Q: The target is an EthD domain-containing protein from Pleosporales, with this sequence: MSGAQILVLYPRKDGATFNKDYYLATHMPLVKKHWEKHGLSSYKVSELNADGPYTFVVVMQFESYEGFGAAGADPGTKEIMDDVANFSSEAPVLLHGGVIGSG

The starting design is an 80-residue minibinder: SRIIRKAEKALRDLYRKVDDGDEDDEKIVENLENMLKELEEAAKKETNPTIKGITPLLAHLHKVVIRVYKKKLAAWRASQ

In silico complex, binder last:
Amino acid sequence: MSGAQILVLYPRKDGATFNKDYYLATHMPLVKKHWEKHGLSSYKVSELNADGPYTFVVVMQFESYEGFGAAGADPGTKEIMDDVANFSSEAPVLLHGGVIGSG
Amino acid sequence: SRIIRKAEKALRDLYRKVDDGDEDDEKIVENLENMLKELEEAAKKETNPTIKGITPLLAHLHKVVIRVYKKKLAAWRASQ
């Protein structure tokens, strides 16, 4: 069973701010609250090395693309997106794709 | 899906224009708001389950991008 992988990246820009404690303690639990029932099976948050174009990334695993689609349509997804203002000065970049292999 | 590709392209084009300093602030906001309207209308009509869900997610993302961009423009204008 292959799934979907979702990457949410936060741009590195002069003056940009990102509250990582809030993200980990409040935002990601909010994401899990709404999206776990749609097959969000795991997530990993990384603080990225300096000199790159992004500061933080979350990599989310969904059991299926259909589950990711259902998560996008969930009424709670508005709450998730409205919450971005509470931890990031920057709008994220969203990438998504099918898993074609794992180890 | 064509609407998803169009929406994702609109976001990529914004990020490229801002990075390059090639801005038409009024046109950029107008383009984002028009894309948001298209996404919202497409979401109401879409029957494919996966596309139906990704479309409203992209609409939410467009709203975040519009809010952030407008806030930056207001701050820039206040600093002139």

Where do the two meet?

A: Binder helix 3 lies across the target's helical residues, including W35, F68, A73 and M81, and reaches its loop at E90, A91 and P92. Binder helix 1 meets target K13 and the strand bearing V93 and H96. None of these binders has been made or assayed, so structures and outcomes alike are predictions.

Q: Binder R67 rests against target A85. If R67→K were the only difference from the start, would binding remain the same?

A: Yes, it is predicted to stay about the same. Lysine finds no steady partner, suggesting that the A85 contact matters little. The start remains our working design, the best so far and the basis for the next variant.

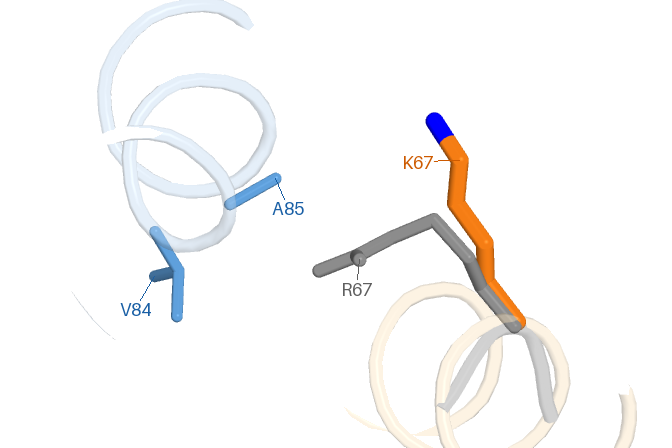
R67→K beside target V84 and A85, with the old side chain gray, the new one orange and target residues blue. Here and below, any dashes link polar atoms that lie close in one sampled model; the discussion ignores those that don't recur across predictions.

Q: Binder K72 forms a salt bridge with target E90, close to the like charge of target K13. How does K72→R stack up against the working design?

A: Roughly level in predicted binding, so it is not kept. Arginine preserves both the bridge and the likely repulsion, while binder V68 loses touch with target E90.

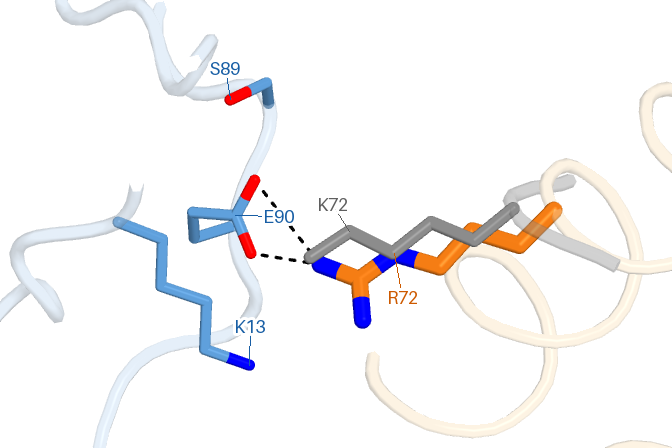
K72→R with target K13, S89 and E90.

Q: Binder L57 nestles against target W35, F68 and L94. Does L57→R gain or lose affinity when combined with K72→E at that salt bridge?

A: It loses a great deal of predicted affinity, and the binder cannot be placed reliably. Burying a charge among hydrophobic residues is probably costly, and glutamate may repel target E90, but their effects cannot be separated.

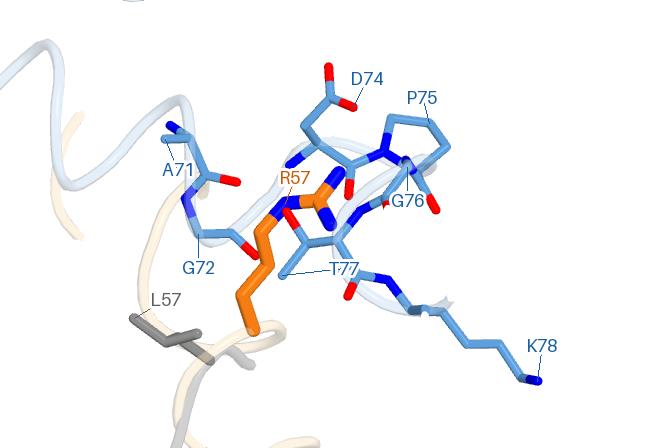
L57→R laid onto the earlier design's pose, near target G72, D74 and T77.

Q: Binder G53 only grazes target G69, G72 and A73. With G53→V alone, would binding remain the same?

A: No, it is predicted to fall sharply, with no dependable bound arrangement. Glycine lets helices approach closely, and there is probably no room here for branched valine.

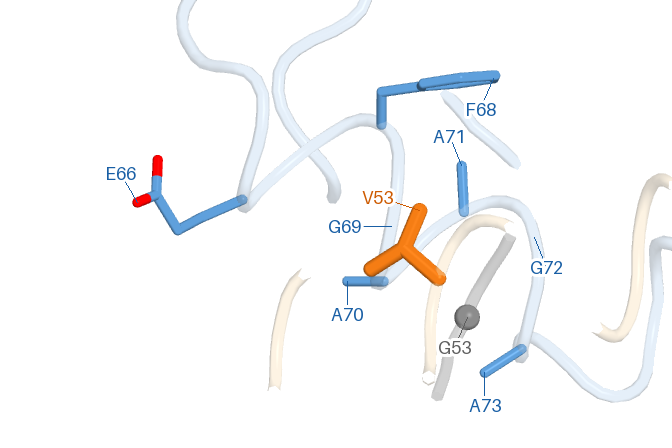
G53→V laid onto the earlier design's pose, facing target G69, G72 and A73.

Q: Binder H60 lies against target T77, K78 and M81. How does H60→F compare with the working design?

A: Behind it in predicted binding. Phenylalanine touches the same three residues, so the contacts do not explain the drop. This partly polar patch may prefer a ring with a polar group.

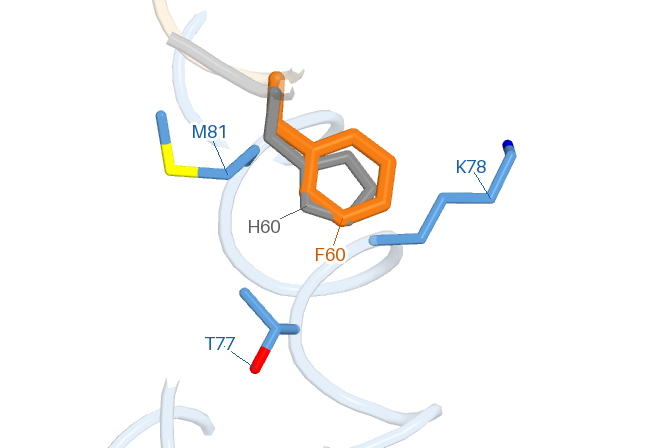
H60→F with target T77, K78 and M81.

Q: Binder Y15 touches target V93 and hydrogen-bonds to the backbone of target A91 and P92, while binder D19 pairs with target K13. Does Y15→V with D19→E gain or lose affinity?

A: Neither; predicted affinity is roughly conserved, and the working design stands. Both new residues lack steady target contacts, which suggests those helix 1 interactions are dispensable.

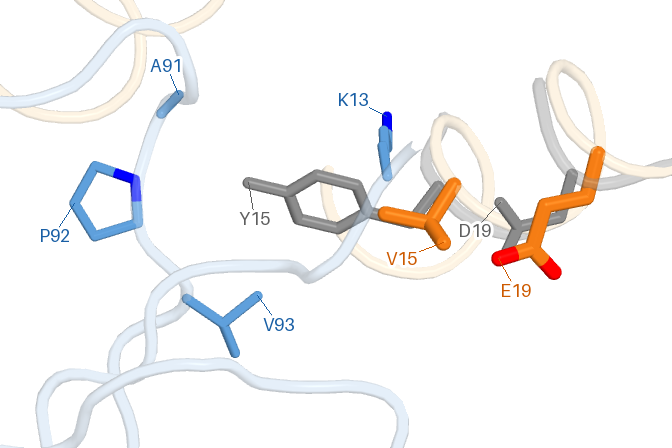
Y15→V and D19→E with target K13, A91, P92 and V93.

Q: Binder I54 touches target Y65 and F68, and binder V64 touches target M81, V84 and A91. Would binding hold steady with I54→V and V64→E?

A: No, it is expected to decrease. V54 loses target Y65, E64 loses target M81, and binder V68 loses target E90. Either the shorter side chain or the charge on a nonpolar patch could be responsible.

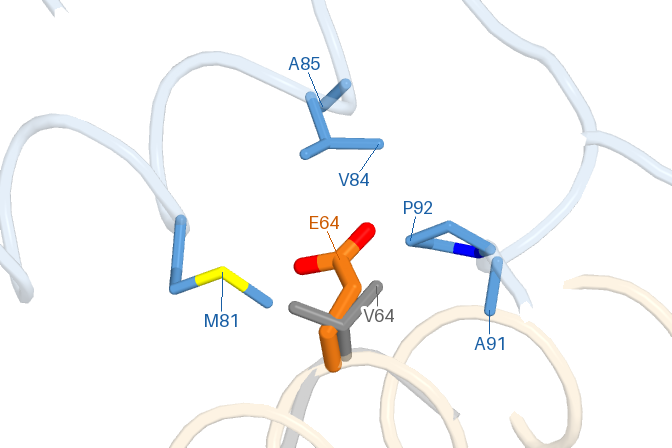
V64→E with target M81, V84 and A91.

Q: Binder V65 touches only target A91. Where does V65→Y stand against the working design?

A: Far ahead in predicted binding, and it becomes the working design. Tyrosine covers target A91 and P92 and hydrogen-bonds to the P92 backbone. The broad ring and its hydroxyl seem to outweigh two losses: binder Y15's bond to that backbone and binder I54's contact with the target's own Y65.

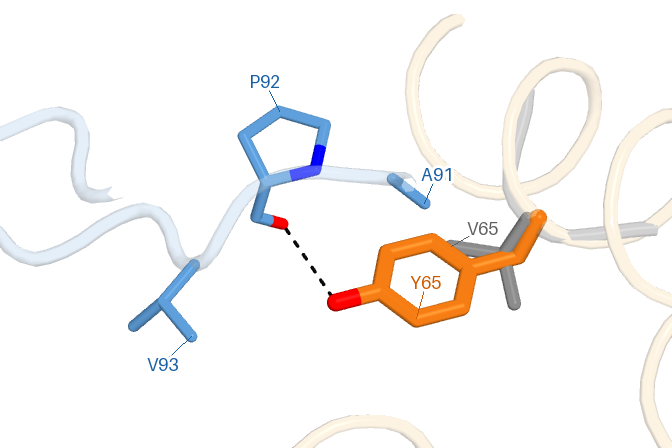
V65→Y with target A91, P92 and V93.

Q: Binder Y15 now touches target V93 and hydrogen-bonds to the backbone of target L94. Does Y15→E gain or lose affinity?

A: Neither, by the predictions, so it is not kept. Glutamate still touches V93 and hydrogen-bonds to target Y54 instead, plausibly an even trade.

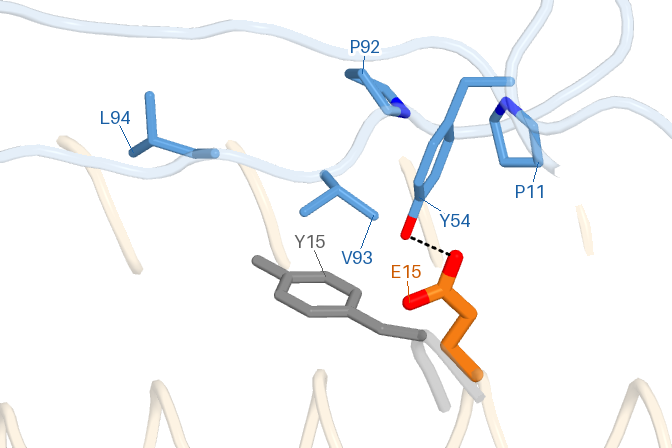
Y15→E with target Y54, V93 and L94.

Q: Binder Y65 holds target A91 and P92. If Y65→I were the only mutation, would binding remain the same?

A: No, it is predicted to decrease. Isoleucine keeps only A91. Being hydrophobic is apparently not enough without the reach and the hydroxyl to engage P92.

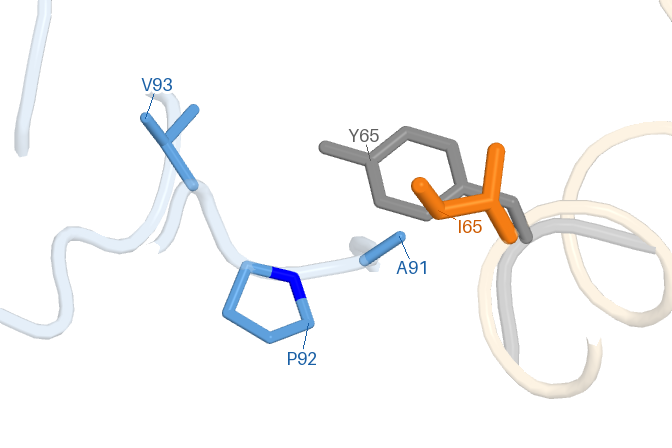
Y65→I with target A91, P92 and V93.

Q: Binder D20 has no steady target contact. How does D20→S fare together with Y65→R, which replaces the same ring on target A91 and P92?

A: Far behind the working design in predicted binding. S20 finds no partner, and R65 merely brushes A91. Binder Y15 loses target V93, though binder I54 regains target Y65. Trading the ring for a flexible, charged chain is the likelier cause, but this variant does not isolate it.

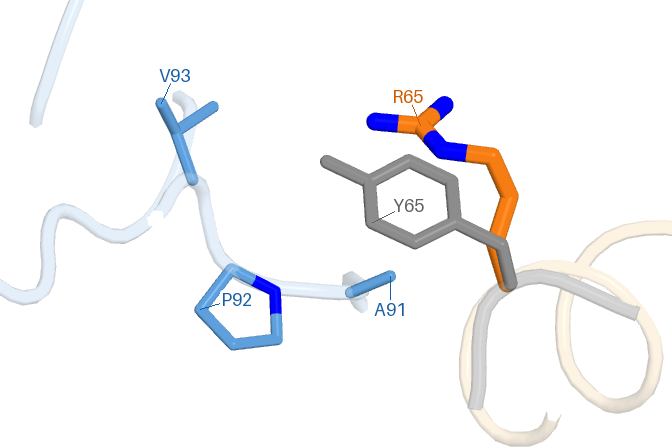
Y65→R with target A91, P92 and V93.

Q: Binder P56 sits against target A73. Does P56→I gain or lose affinity?

A: It gains predicted affinity and joins the working design. Isoleucine still sits on A73, while binder T50 picks up target E66 and binder I54 picks up target Y65. Proline lacks a backbone amide hydrogen and constrains its neighbors, so replacing it may let this stretch of helix settle better.

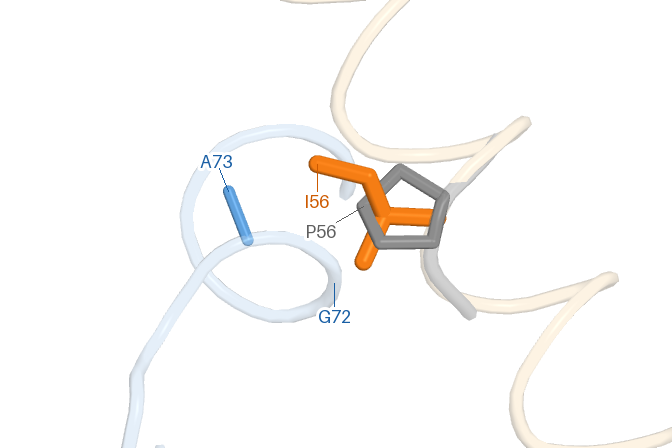
P56→I with target G72 and A73.

Q: Binder L58 has no steady target partner, and binder K72 still pairs with target E90. Would binding remain the same with L58→F and K72→R?

A: Yes, about the same is predicted, and neither is kept. F58 reaches target L94 and H96, while R72 loses the salt bridge and stays near target K13. The effects may cancel, or both may be small.

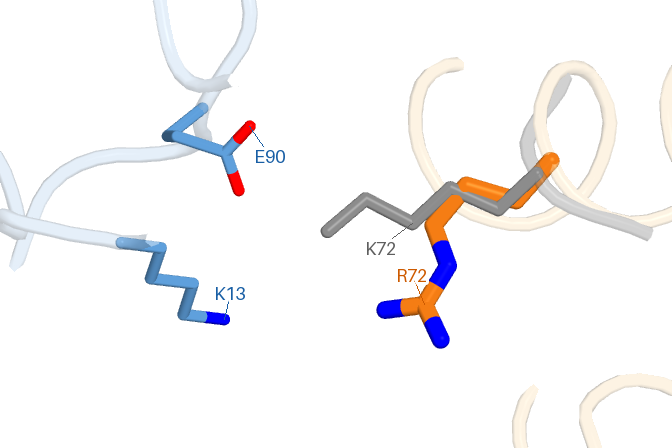
K72→R with target K13 and E90.

Q: Binder T50 touches target Y65 and E66, and binder L57 touches target W35, F68 and L94. How does T50→N with L57→V stack up?

A: Behind the working design in computed binding. N50 keeps only E66. V57 touches target F68 and G72 but misses W35 and L94. Binder I56 gains target G72, and binder L61 loses target M81. Valine probably underfills the hydrophobic pocket, though asparagine may share the blame.

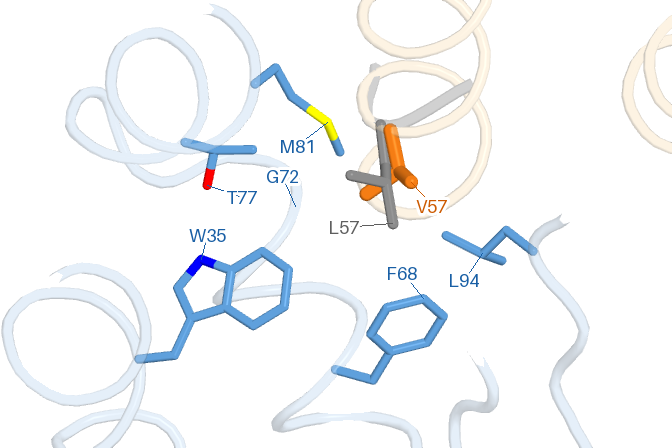
L57→V with target W35, F68, G72 and L94.

Q: Returning to binder H60, against target T77, K78 and M81, does H60→Y gain or lose affinity?

A: Neither; modelled affinity is about conserved, and histidine stays. Tyrosine keeps all three contacts. Since phenylalanine falls behind, albeit in an earlier design, this fits a preference for a ring bearing a polar group.

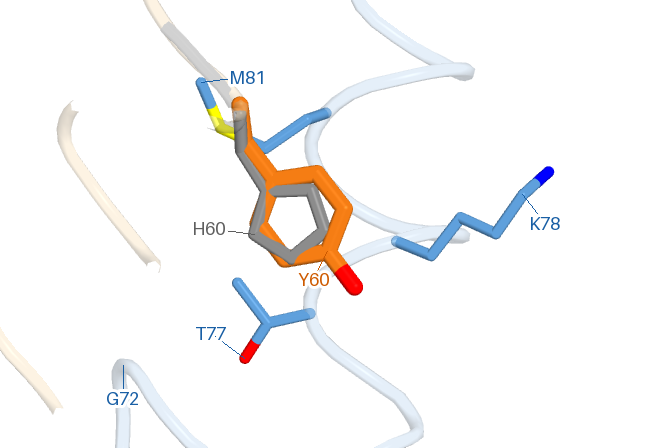
H60→Y with target T77, K78 and M81.

Q: Binder R67 still rests on target A85. Would R67→K leave binding unchanged in the present working design?

A: Yes, essentially unchanged in the predictions, so arginine stays. This time lysine forms a salt bridge with target D82. Exposed charge pairs often add little because water competes for them, which may apply here.

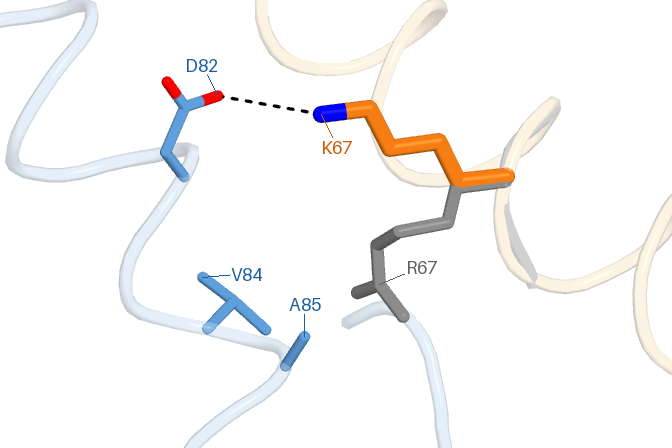
R67→K with target D82, V84 and A85.

Q: Binder Y15 now lies against target P11 and V93, while E23, in a binder loop, has no steady target contact. How does Y15→H with E23→V compare?

A: Ahead in predicted binding, and both enter the working design. H15 touches only V93, V23 has no steady partner, and binder K72 is no longer close to target K13. Reduced repulsion might help, but the contacts give no clear explanation, and neither mutation can be credited alone.

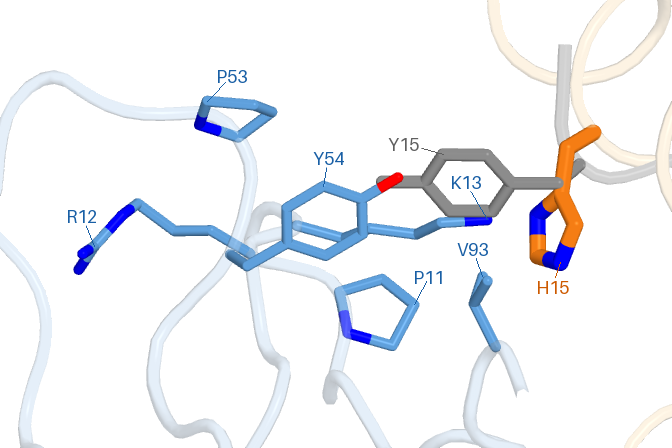
Y15→H with target P11, K13 and V93.

Q: Binder T50 meets target Y65 and E66. Does T50→I gain or lose affinity?

A: Neither; expected affinity is about the same, and threonine stays. Isoleucine meets the same pair, so extra hydrophobicity seems to offer little here.

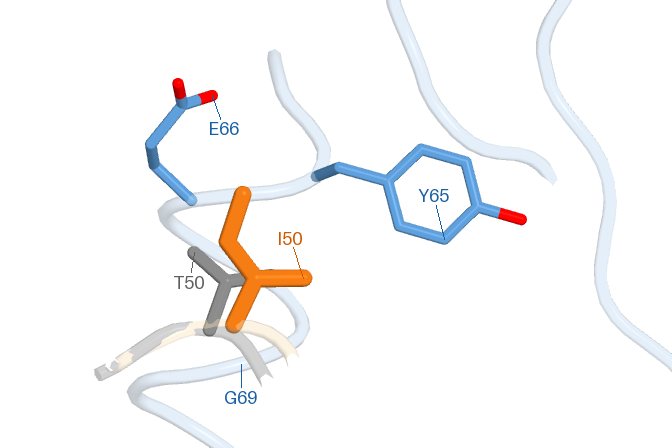
T50→I with target Y65, E66 and G69.

Q: Binder K6, on helix 1, makes no steady contact with the target. Would binding remain the same with K6→R?

A: Yes, it is predicted to stay level, and lysine is retained. Arginine also finds no partner, so this is probably a neutral exchange of positive residues away from the interface.

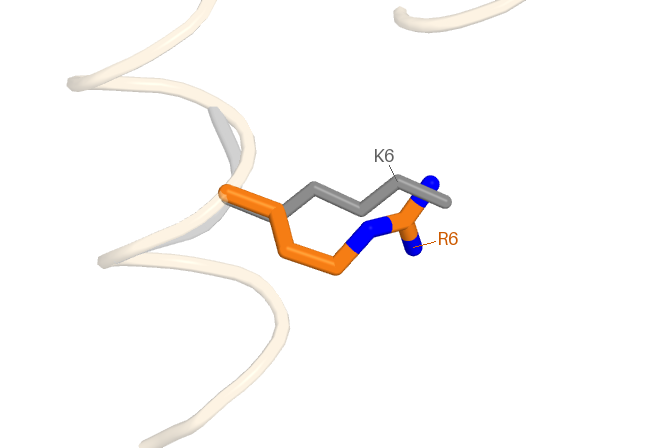
K6→R, with no target residue close enough to be drawn.

Q: Which design ranks best overall?

A: The one carrying V65→Y, P56→I, Y15→H and E23→V. It is far ahead of the start in predicted binding, and its interface is modelled with confidence: SRIIRKAEKALRDLHRKVDDGDVDDEKIVENLENMLKELEEAAKKETNPTIKGITILLAHLHKVYIRVYKKKLAAWRASQ

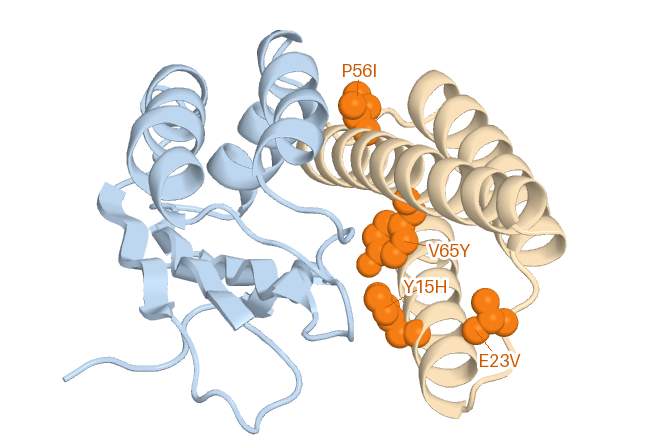
The whole final complex, with the target pale blue, the binder pale orange and the side chains that differ from the start as orange spheres.

Q: What does this target want from a binder?

A: The predictions favor a largely hydrophobic face on binder helix 3. The clearest preference is tyrosine at binder position 65, covering target A91 and P92 and bonding to the backbone. Isoleucine is preferred over proline at 56, tiny glycine over valine at 53, and a ring with a polar group, histidine or tyrosine, at 60.

Binder L57 fills the pocket at target W35, F68 and L94, with binder I54, L61 and V64 extending the nonpolar face. The support for these comes from modelled contacts and, except for L61, paired mutations. Binder positions 6, 15, 50, 67 and 72 each tolerate at least one substitution.

The predictions argue against bulk at binder position 53, phenylalanine at 60 and giving up the tyrosine at 65. More tentatively, they disfavor charge at 57 or 64 and a shorter side chain at 57. They reward close nonpolar fit and a well-placed hydrogen bond more than an added surface salt bridge.